# Shaping a minibinder interface on FlgB

The starting design is an 89-residue helical minibinder set against FlgB, a flagellar basal body rod protein from Rhodanobacteraceae. Every structure here is predicted, and every binding outcome is inferred from those predictions rather than measured.

Target sequence: MDITTEAVRVGLGMAQAQAWAASANIAGVDVPGAKVYRTDFSEALNALDAASRDVAGAGKALSGMSYERITDGIEKDPSRSADQVRLDDQVAQLNIANTTYRTLINGLSRHYALMQLAIKGE

Starting binder sequence: SAKEAAIEELKSEVKNQLNNLLKDVDDLSDDEKKLIEDIIKKVEDGEISEEDAKKLMEMLAKKAEEDPDNGMEYMTAIVMVFFLLIQLI

Folding the sequences together gives this model.
Amino acid sequence: MDITTEAVRVGLGMAQAQAWAASANIAGVDVPGAKVYRTDFSEALNALDAASRDVAGAGKALSGMSYERITDGIEKDPSRSADQVRLDDQVAQLNIANTTYRTLINGLSRHYALMQLAIKGE
Amino acid sequence: SAKEAAIEELKSEVKNQLNNLLKDVDDLSDDEKKLIEDIIKKVEDGEISEEDAKKLMEMLAKKAEEDPDNGMEYMTAIVMVFFLLIQLI
């Protein structure tokens, strides 16, 4: 699998995890005792950073970042309860995640178009 | 050529994402904004280098660690610049 597709896969995983966490928080806003989720993408971001520093070795850094590892960053936020959830903040986070997902898909499409042109020798 | 047109579309999308970063993220220092603005200009002028792309990606990765609330924006920009970096190599 080419390195650009791996980078997009990791980014898409992050966007999906963020959308899930925001959706869960929105759904729980009026539920007593509901968990409040946050995301921690440190491992995924470190993999992308490593890829940027060494493109030749980026495949190893990115392939090890499975969706399961990306979603392990979703955790209950112990500093907040459900009644501290700001709905407008969570809606904004959901919108950002959805926009991110679309942007990455579009970028991947452009990448494949360029690969196709390179195969044709143009 | 068709390849040149496709590269120009990629450059336009990268520029759009970097401008969105400048507009949407409040936690950027003057030096960080300056680097982003310099890169946007180099993309527009066709003078963007492999070193420029790597420098920007490094800064964005560090910002993502420092300011996780804007992590999605930083990540999107990193991946979009990475698309461009692959074309420079």

The binder's helix 4 lies along a largely helical face of the target, running from M72, beside target M14 and F41, to Q87, beside target L114. Helix 1 rests against target L114 and L117, while helix 3 meets the target between L45 and R53. Each candidate is compared with the parent sequence, meaning the best design so far.

## Helices 3 and 4 and their surroundings

The first candidate, E58K, replaces a helix 3 glutamate that forms a salt bridge with target R53. Predicted affinity is essentially unchanged, and the parent sequence stays. K58 finds no lasting partner, so this bridge appears dispensable.

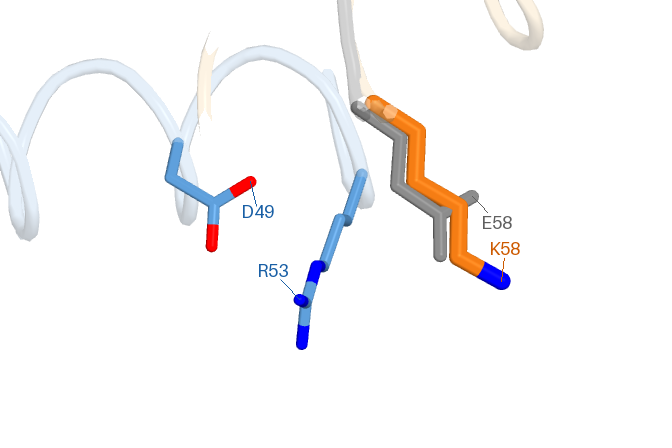
E58K near target D49 and R53, with the old side chain in gray, the new one in orange and target residues in blue. Dashes in these pictures mark polar contacts in a single prediction; the text follows the consensus of the predictions, so the two can differ.

M72I alters a helix 4 methionine nestled among target M14, A15, Q18, F41, I96 and T100. The candidate ranks level with the parent sequence and is set aside. The shorter isoleucine reaches only target Q18 and I96, but binder I78 now meets target L48. Keeping a hydrophobic side chain, with small adjustments elsewhere, may offset the lost reach.

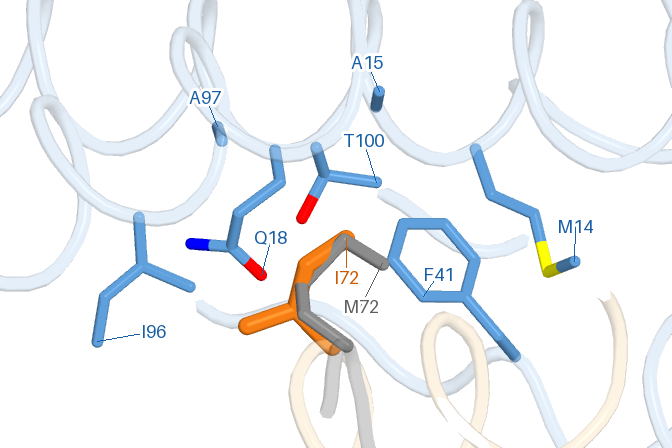
M72I amid target M14, A15, Q18, F41, I96, A97 and T100.

K3G, E13V and M80F come together. Binder K3 lies against target L117 and E122, E13 grazes target R110, and M80 contacts target T103 and G107. No clear change in affinity is expected, and none is kept. G3 and V13 only brush the target, while F80 rests on target T103 and L104. Gains and losses could be cancelling.

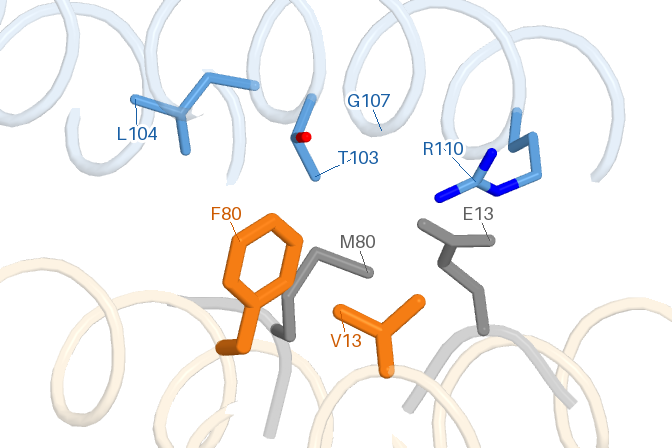
M80F and E13V with target T103, L104, G107 and R110.

E65D shortens a helix 3 glutamate that just reaches target N46. Predicted affinity holds steady, so E65 remains. Aspartate keeps the same charge and the same faint contact, leaving little to distinguish the two.

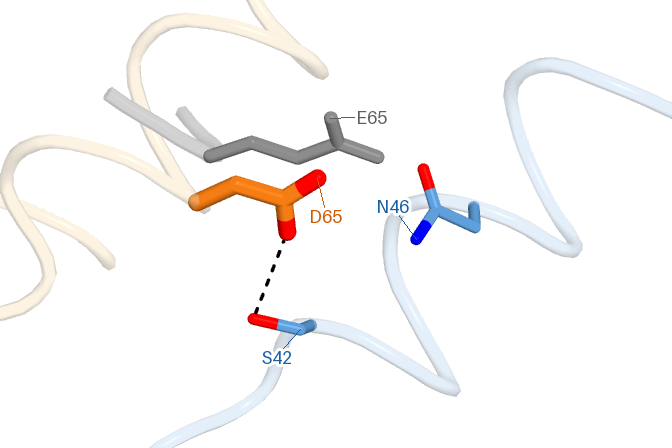
E65D beside target S42 and N46.

Near the end of helix 4, Q87D replaces a glutamine that leans on target L114. This is expected to enhance affinity greatly, and the candidate becomes the parent sequence. D87 retains the L114 contact while also resting against target H111 and hydrogen bonding to it. Its short carboxylate side chain seems well placed to accept a hydrogen bond from the histidine ring, the likely source of the gain.

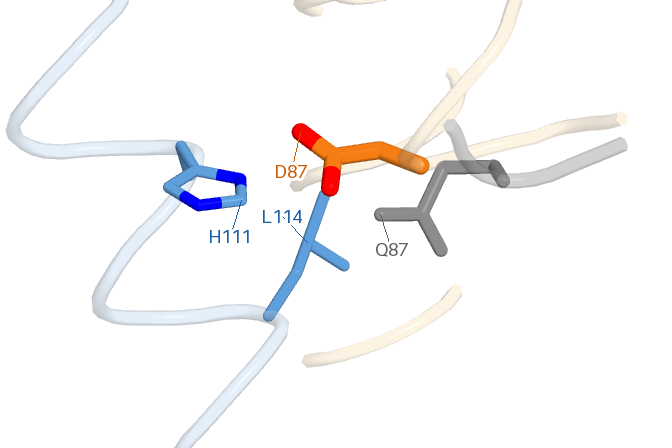
Q87D beside target H111 and L114.

## The flanks of the interface

E13K reverses the charge of a helix 1 residue in light contact with target N106 and R110. It is predicted to impair binding and is dropped. K13 still skims R110, and placing a positive charge beside that arginine is plausibly less favorable than placing a negative one there.

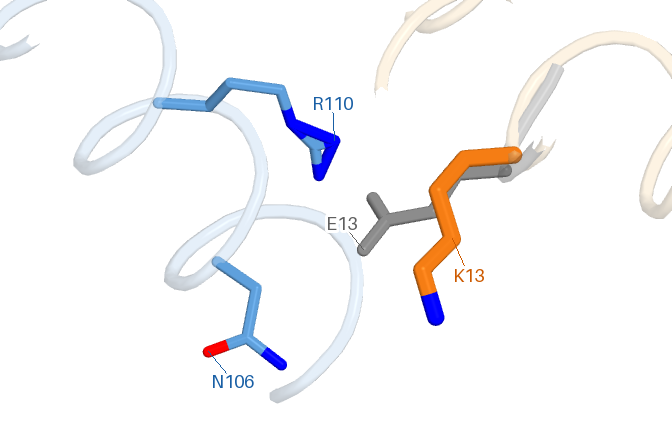
E13K near target N106 and R110.

L85T changes a helix 4 leucine that only grazes target S52. The candidate ranks worse, so leucine stays. T85 has no consistent target contact, but so small a loss hardly explains the result. Threonine favors helices less than leucine does and may weaken the binder's own structure.

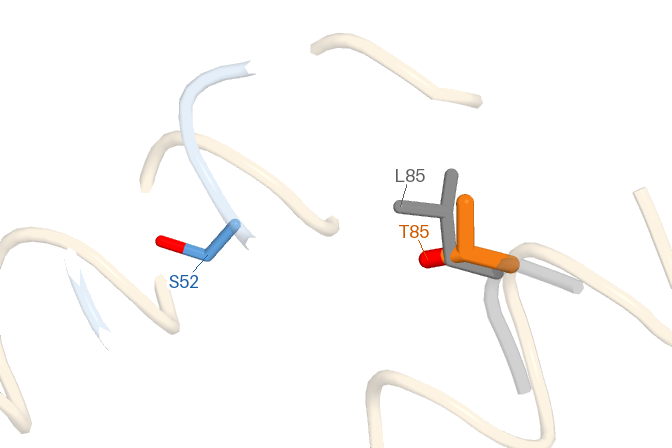
L85T near target S52.

E9Q removes the charge from a helix 1 glutamate that lies along target R110 and forms a salt bridge with it. Predicted affinity is about the same, and E9 is retained. Q9 preserves the side-by-side contact without the bridge, suggesting that an ion pair is not essential here.

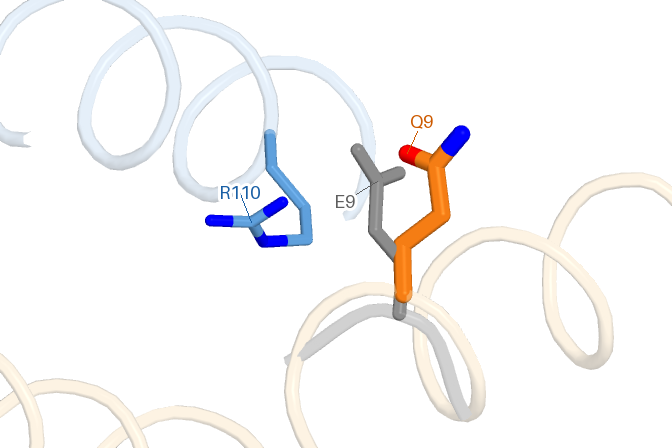
E9Q beside target R110.

E65K replaces a glutamate that has no persistent target contact in the current parent sequence. Predicted affinity is higher, and K65 is carried forward alongside D87. The lysine forms a salt bridge with target D49, although it also approaches the like charge of target R53. The bridge from binder E58 to R53 disappears. A long, positive side chain probably suits the neighborhood of D49 better than either acid tried.

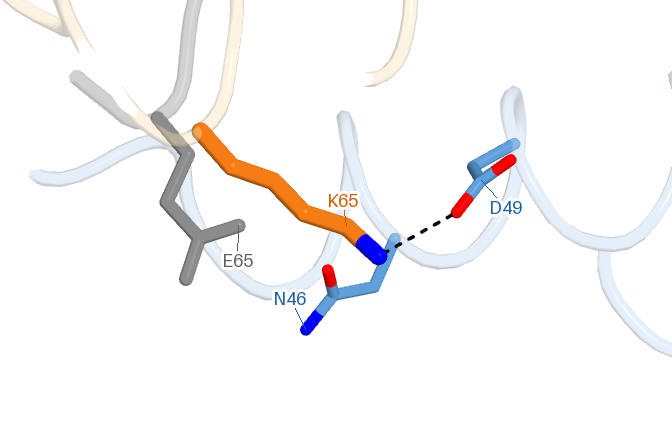
E65K near target N46 and D49.

M80F now appears alone, replacing a methionine that lightly touches target T103 and L104. It is expected to reduce affinity and is not adopted. F80 settles against target T103 and G107, but binder I7 loses target L114 and binder M72 loses target T100. The rigid ring may disturb the fit elsewhere. Its earlier neutral showing came with other replacements and a different parent sequence, either of which could have masked a cost.

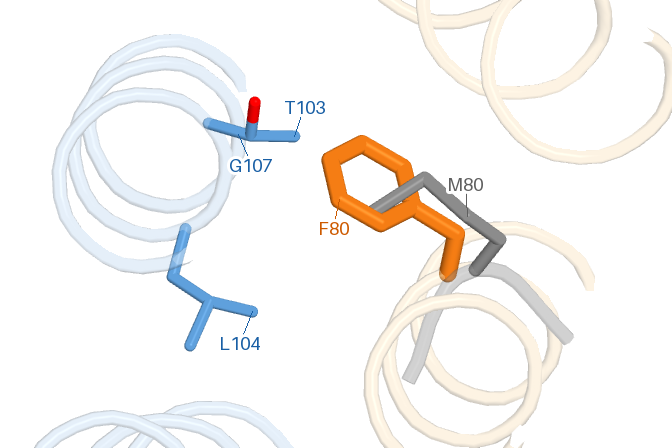
M80F with target T103, L104 and G107.

E58K also returns, this time with E58 making no regular target contact. The ranking again holds, and the parent sequence stands. Lysine likewise stays clear of the target, consistent with charge mattering little at this position.

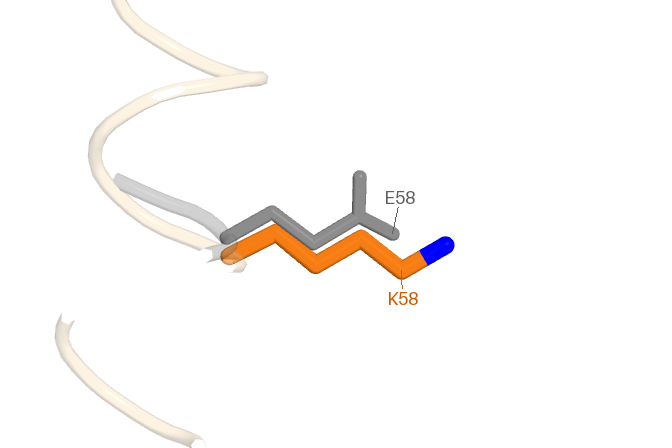
E58K, with no target residue close enough to be drawn.

At the start of helix 1, A2D replaces an alanine resting on target L117. The replacement is predicted to leave binding much as it is, and is not kept. D2 maintains the contact, and this edge position probably has enough solvent around it to accommodate a charge.

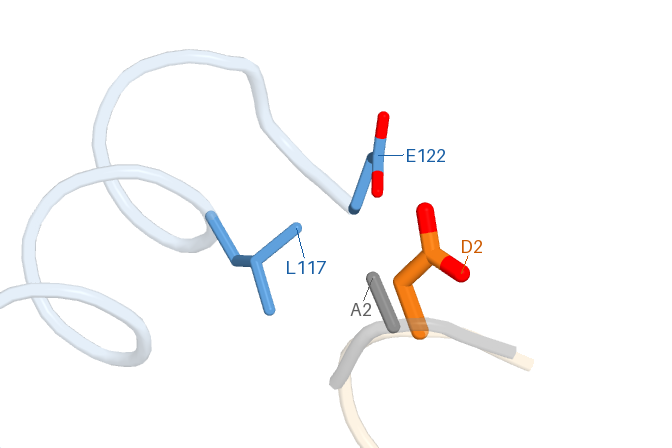
A2D near target L117 and E122.

Q17N shortens a helix 1 glutamine that lies against target T103. The candidate ranks alongside the parent sequence, which remains in place. N17 only brushes T103, while binder T76 moves into contact with it, perhaps making up the difference.

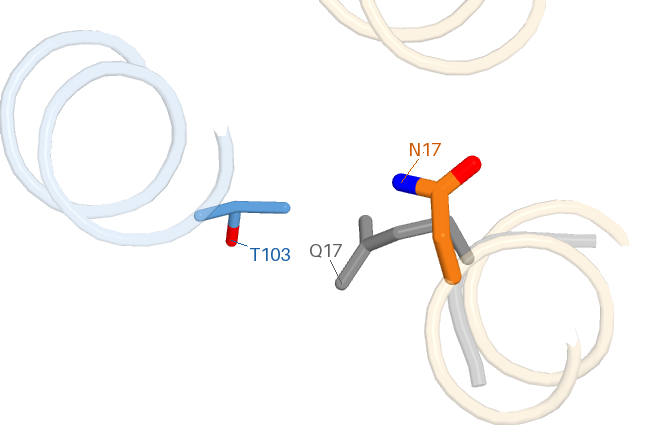
Q17N beside target T103.

## The central groove and its borders

The next candidate combines E9K, M57I and K65E. Binder E9 pairs with target R110, M57 rests on target S52, and K65 pairs with target D49. Predicted affinity is lower, and all are discarded. K9 still lies along R110, I57 contacts D49 and S52, and E65 hydrogen bonds to target N46, but both original salt bridges are gone. Undoing the favorable E65K probably contributes, though the individual effects cannot be separated.

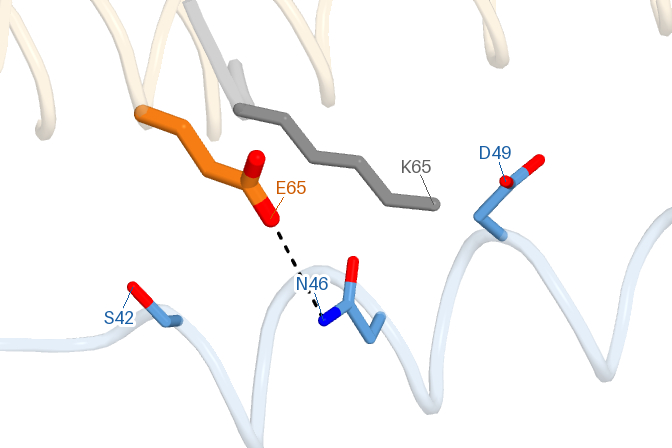
K65E near target S42, N46 and D49.

M72D puts an acid in place of the methionine that contacts target M14, A15, Q18, F41 and T100. The candidate ranks far worse, and M72 stays. D72 touches only target I96. Because isoleucine also gave up contacts yet was tolerated, the likelier problem is the cost of taking a charge out of water and into a largely nonpolar pocket.

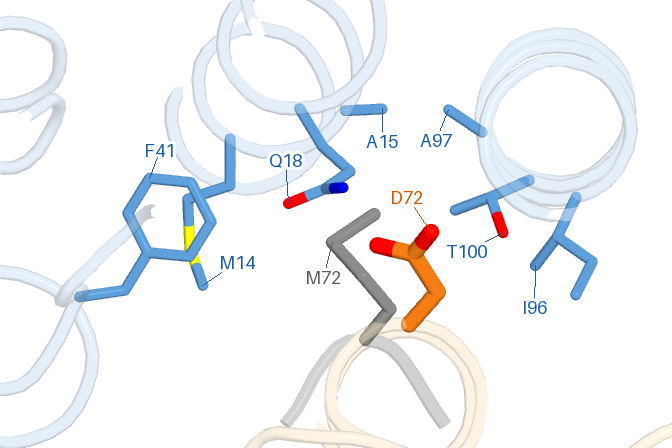
M72D amid target M14, A15, Q18, F41, I96, A97 and T100.

M57I, V79I and I86T are made together. Binder M57 contacts target S52, V79 contacts target L104, and I86 contacts target I3. The combination is predicted to improve binding and becomes the parent sequence. I57 keeps the S52 contact. I79, larger than valine by one carbon, reaches target A7, V8 and L48 as well as L104, while T86 rests against target T4 and hydrogen bonds to it. Fuller packing and a new polar partner are both plausible reasons, but no replacement can be credited alone.

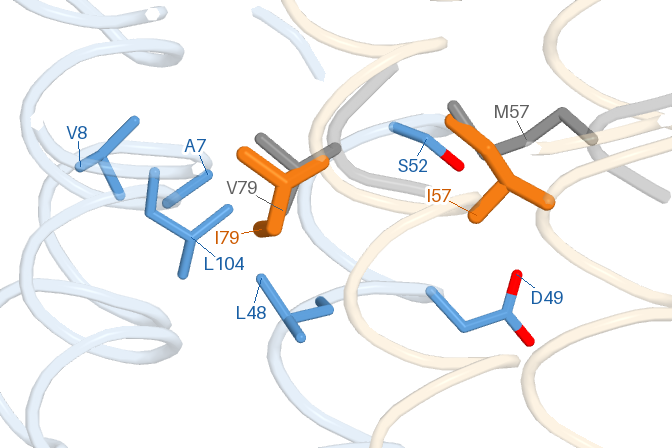
V79I and M57I with target A7, V8, L48, D49, S52 and L104.

E9L, E13Q and A61G form another combination. Binder E9 has its salt bridge to target R110, E13 skims target T103 and R110, and A61 skims target L45 and D49. Affinity is expected to fall, so the candidate is dropped. L9 stays against R110, Q13 hydrogen bonds to the backbone of T103, and G61 loses touch with the target. Removing both acids near R110 may be costly, and glycine may loosen helix 3, where K65 loses its contacts with target S42 and L45. Neither explanation is isolated.

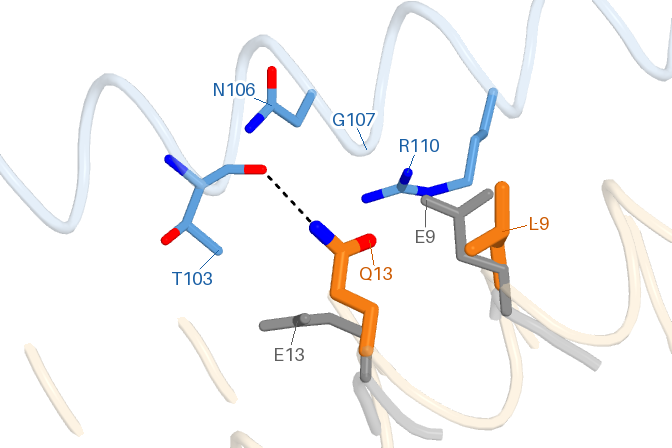
E13Q and E9L near target T103, N106, G107 and R110.

I57V trims the isoleucine that sits on target S52. Predicted affinity shows no real change, and I57 is retained. Valine makes the same contact, suggesting that the exact size of this side chain matters little.

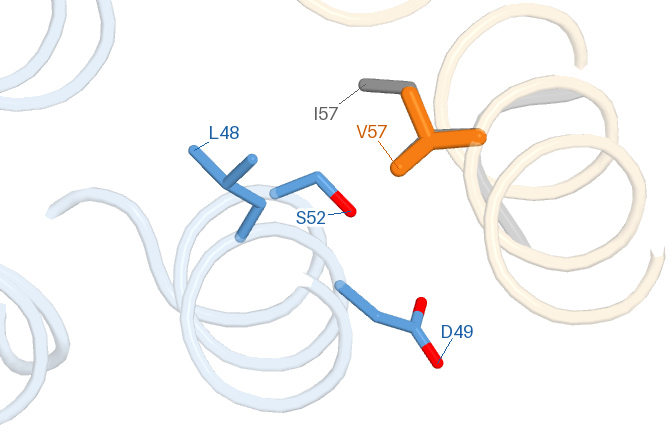
I57V near target L48, D49 and S52.

E73L replaces a helix 4 glutamate lying against target I96. The candidate ties with the parent sequence and is not taken forward. L73 makes no sustained target contact, so its added hydrophobicity apparently goes unused.

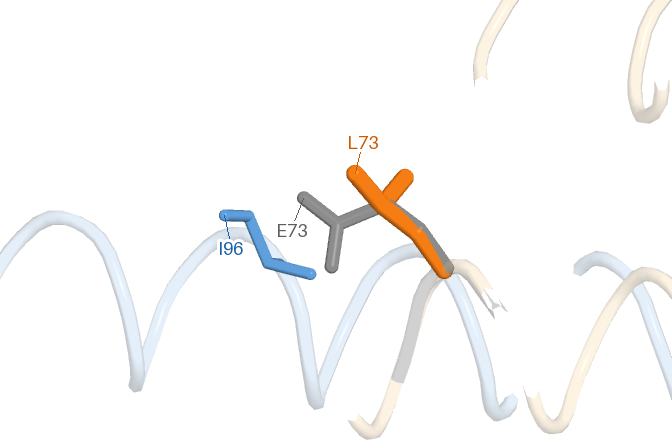
E73L near target I96.

## The interface as a whole

The best design carries M57I, E65K, V79I, I86T and Q87D. It ranks far better than the starting design, and its interface is predicted with confidence.

Final binder sequence: SAKEAAIEELKSEVKNQLNNLLKDVDDLSDDEKKLIEDIIKKVEDGEISEEDAKKLIEMLAKKAKEDPDNGMEYMTAIIMVFFLLTDLI

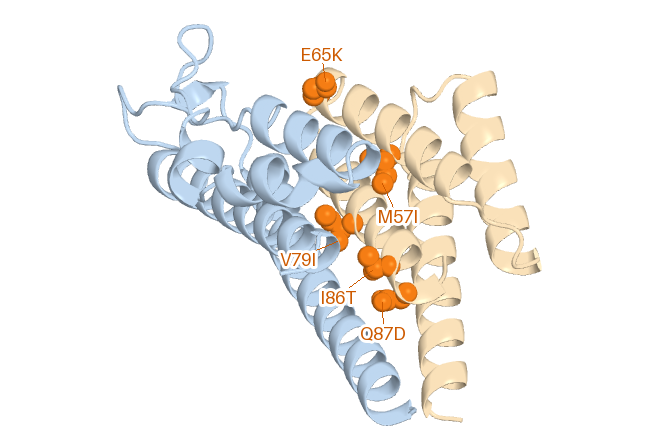
The final complex, with the target in pale blue, the binder in pale orange and side chains that differ from the start as orange spheres.

The predictions favor a hydrophobic helix 4 face with well-placed polar groups at its end. Binder M72 occupies the pocket around target M14, F41 and I96, where isoleucine is also tolerated. Binder M75, I78, I79, F82 and F83 continue the nonpolar strip across target A7, V8, L48, L104 and L108, although of these only position 79 was varied. The clearest single gain comes from aspartate at binder position 87, hydrogen bonded to target H111. Nearby, binder T86 offers a hydroxyl to target T4, though its benefit is predicted only together with I57 and I79.

On helix 3, lysine is favored over an acid at position 65. In the final model it lies against target S42 and L45 and hydrogen bonds to target N46, so its value may not depend on the D49 salt bridge alone. Binder positions 2, 17, 57, 58 and 73 accept the replacements tried, as does position 9 with glutamine.

The predictions argue against aspartate in the pocket at binder position 72, lysine at 13 beside target R110, threonine in place of L85 and, at least as a lone replacement, phenylalanine at 80.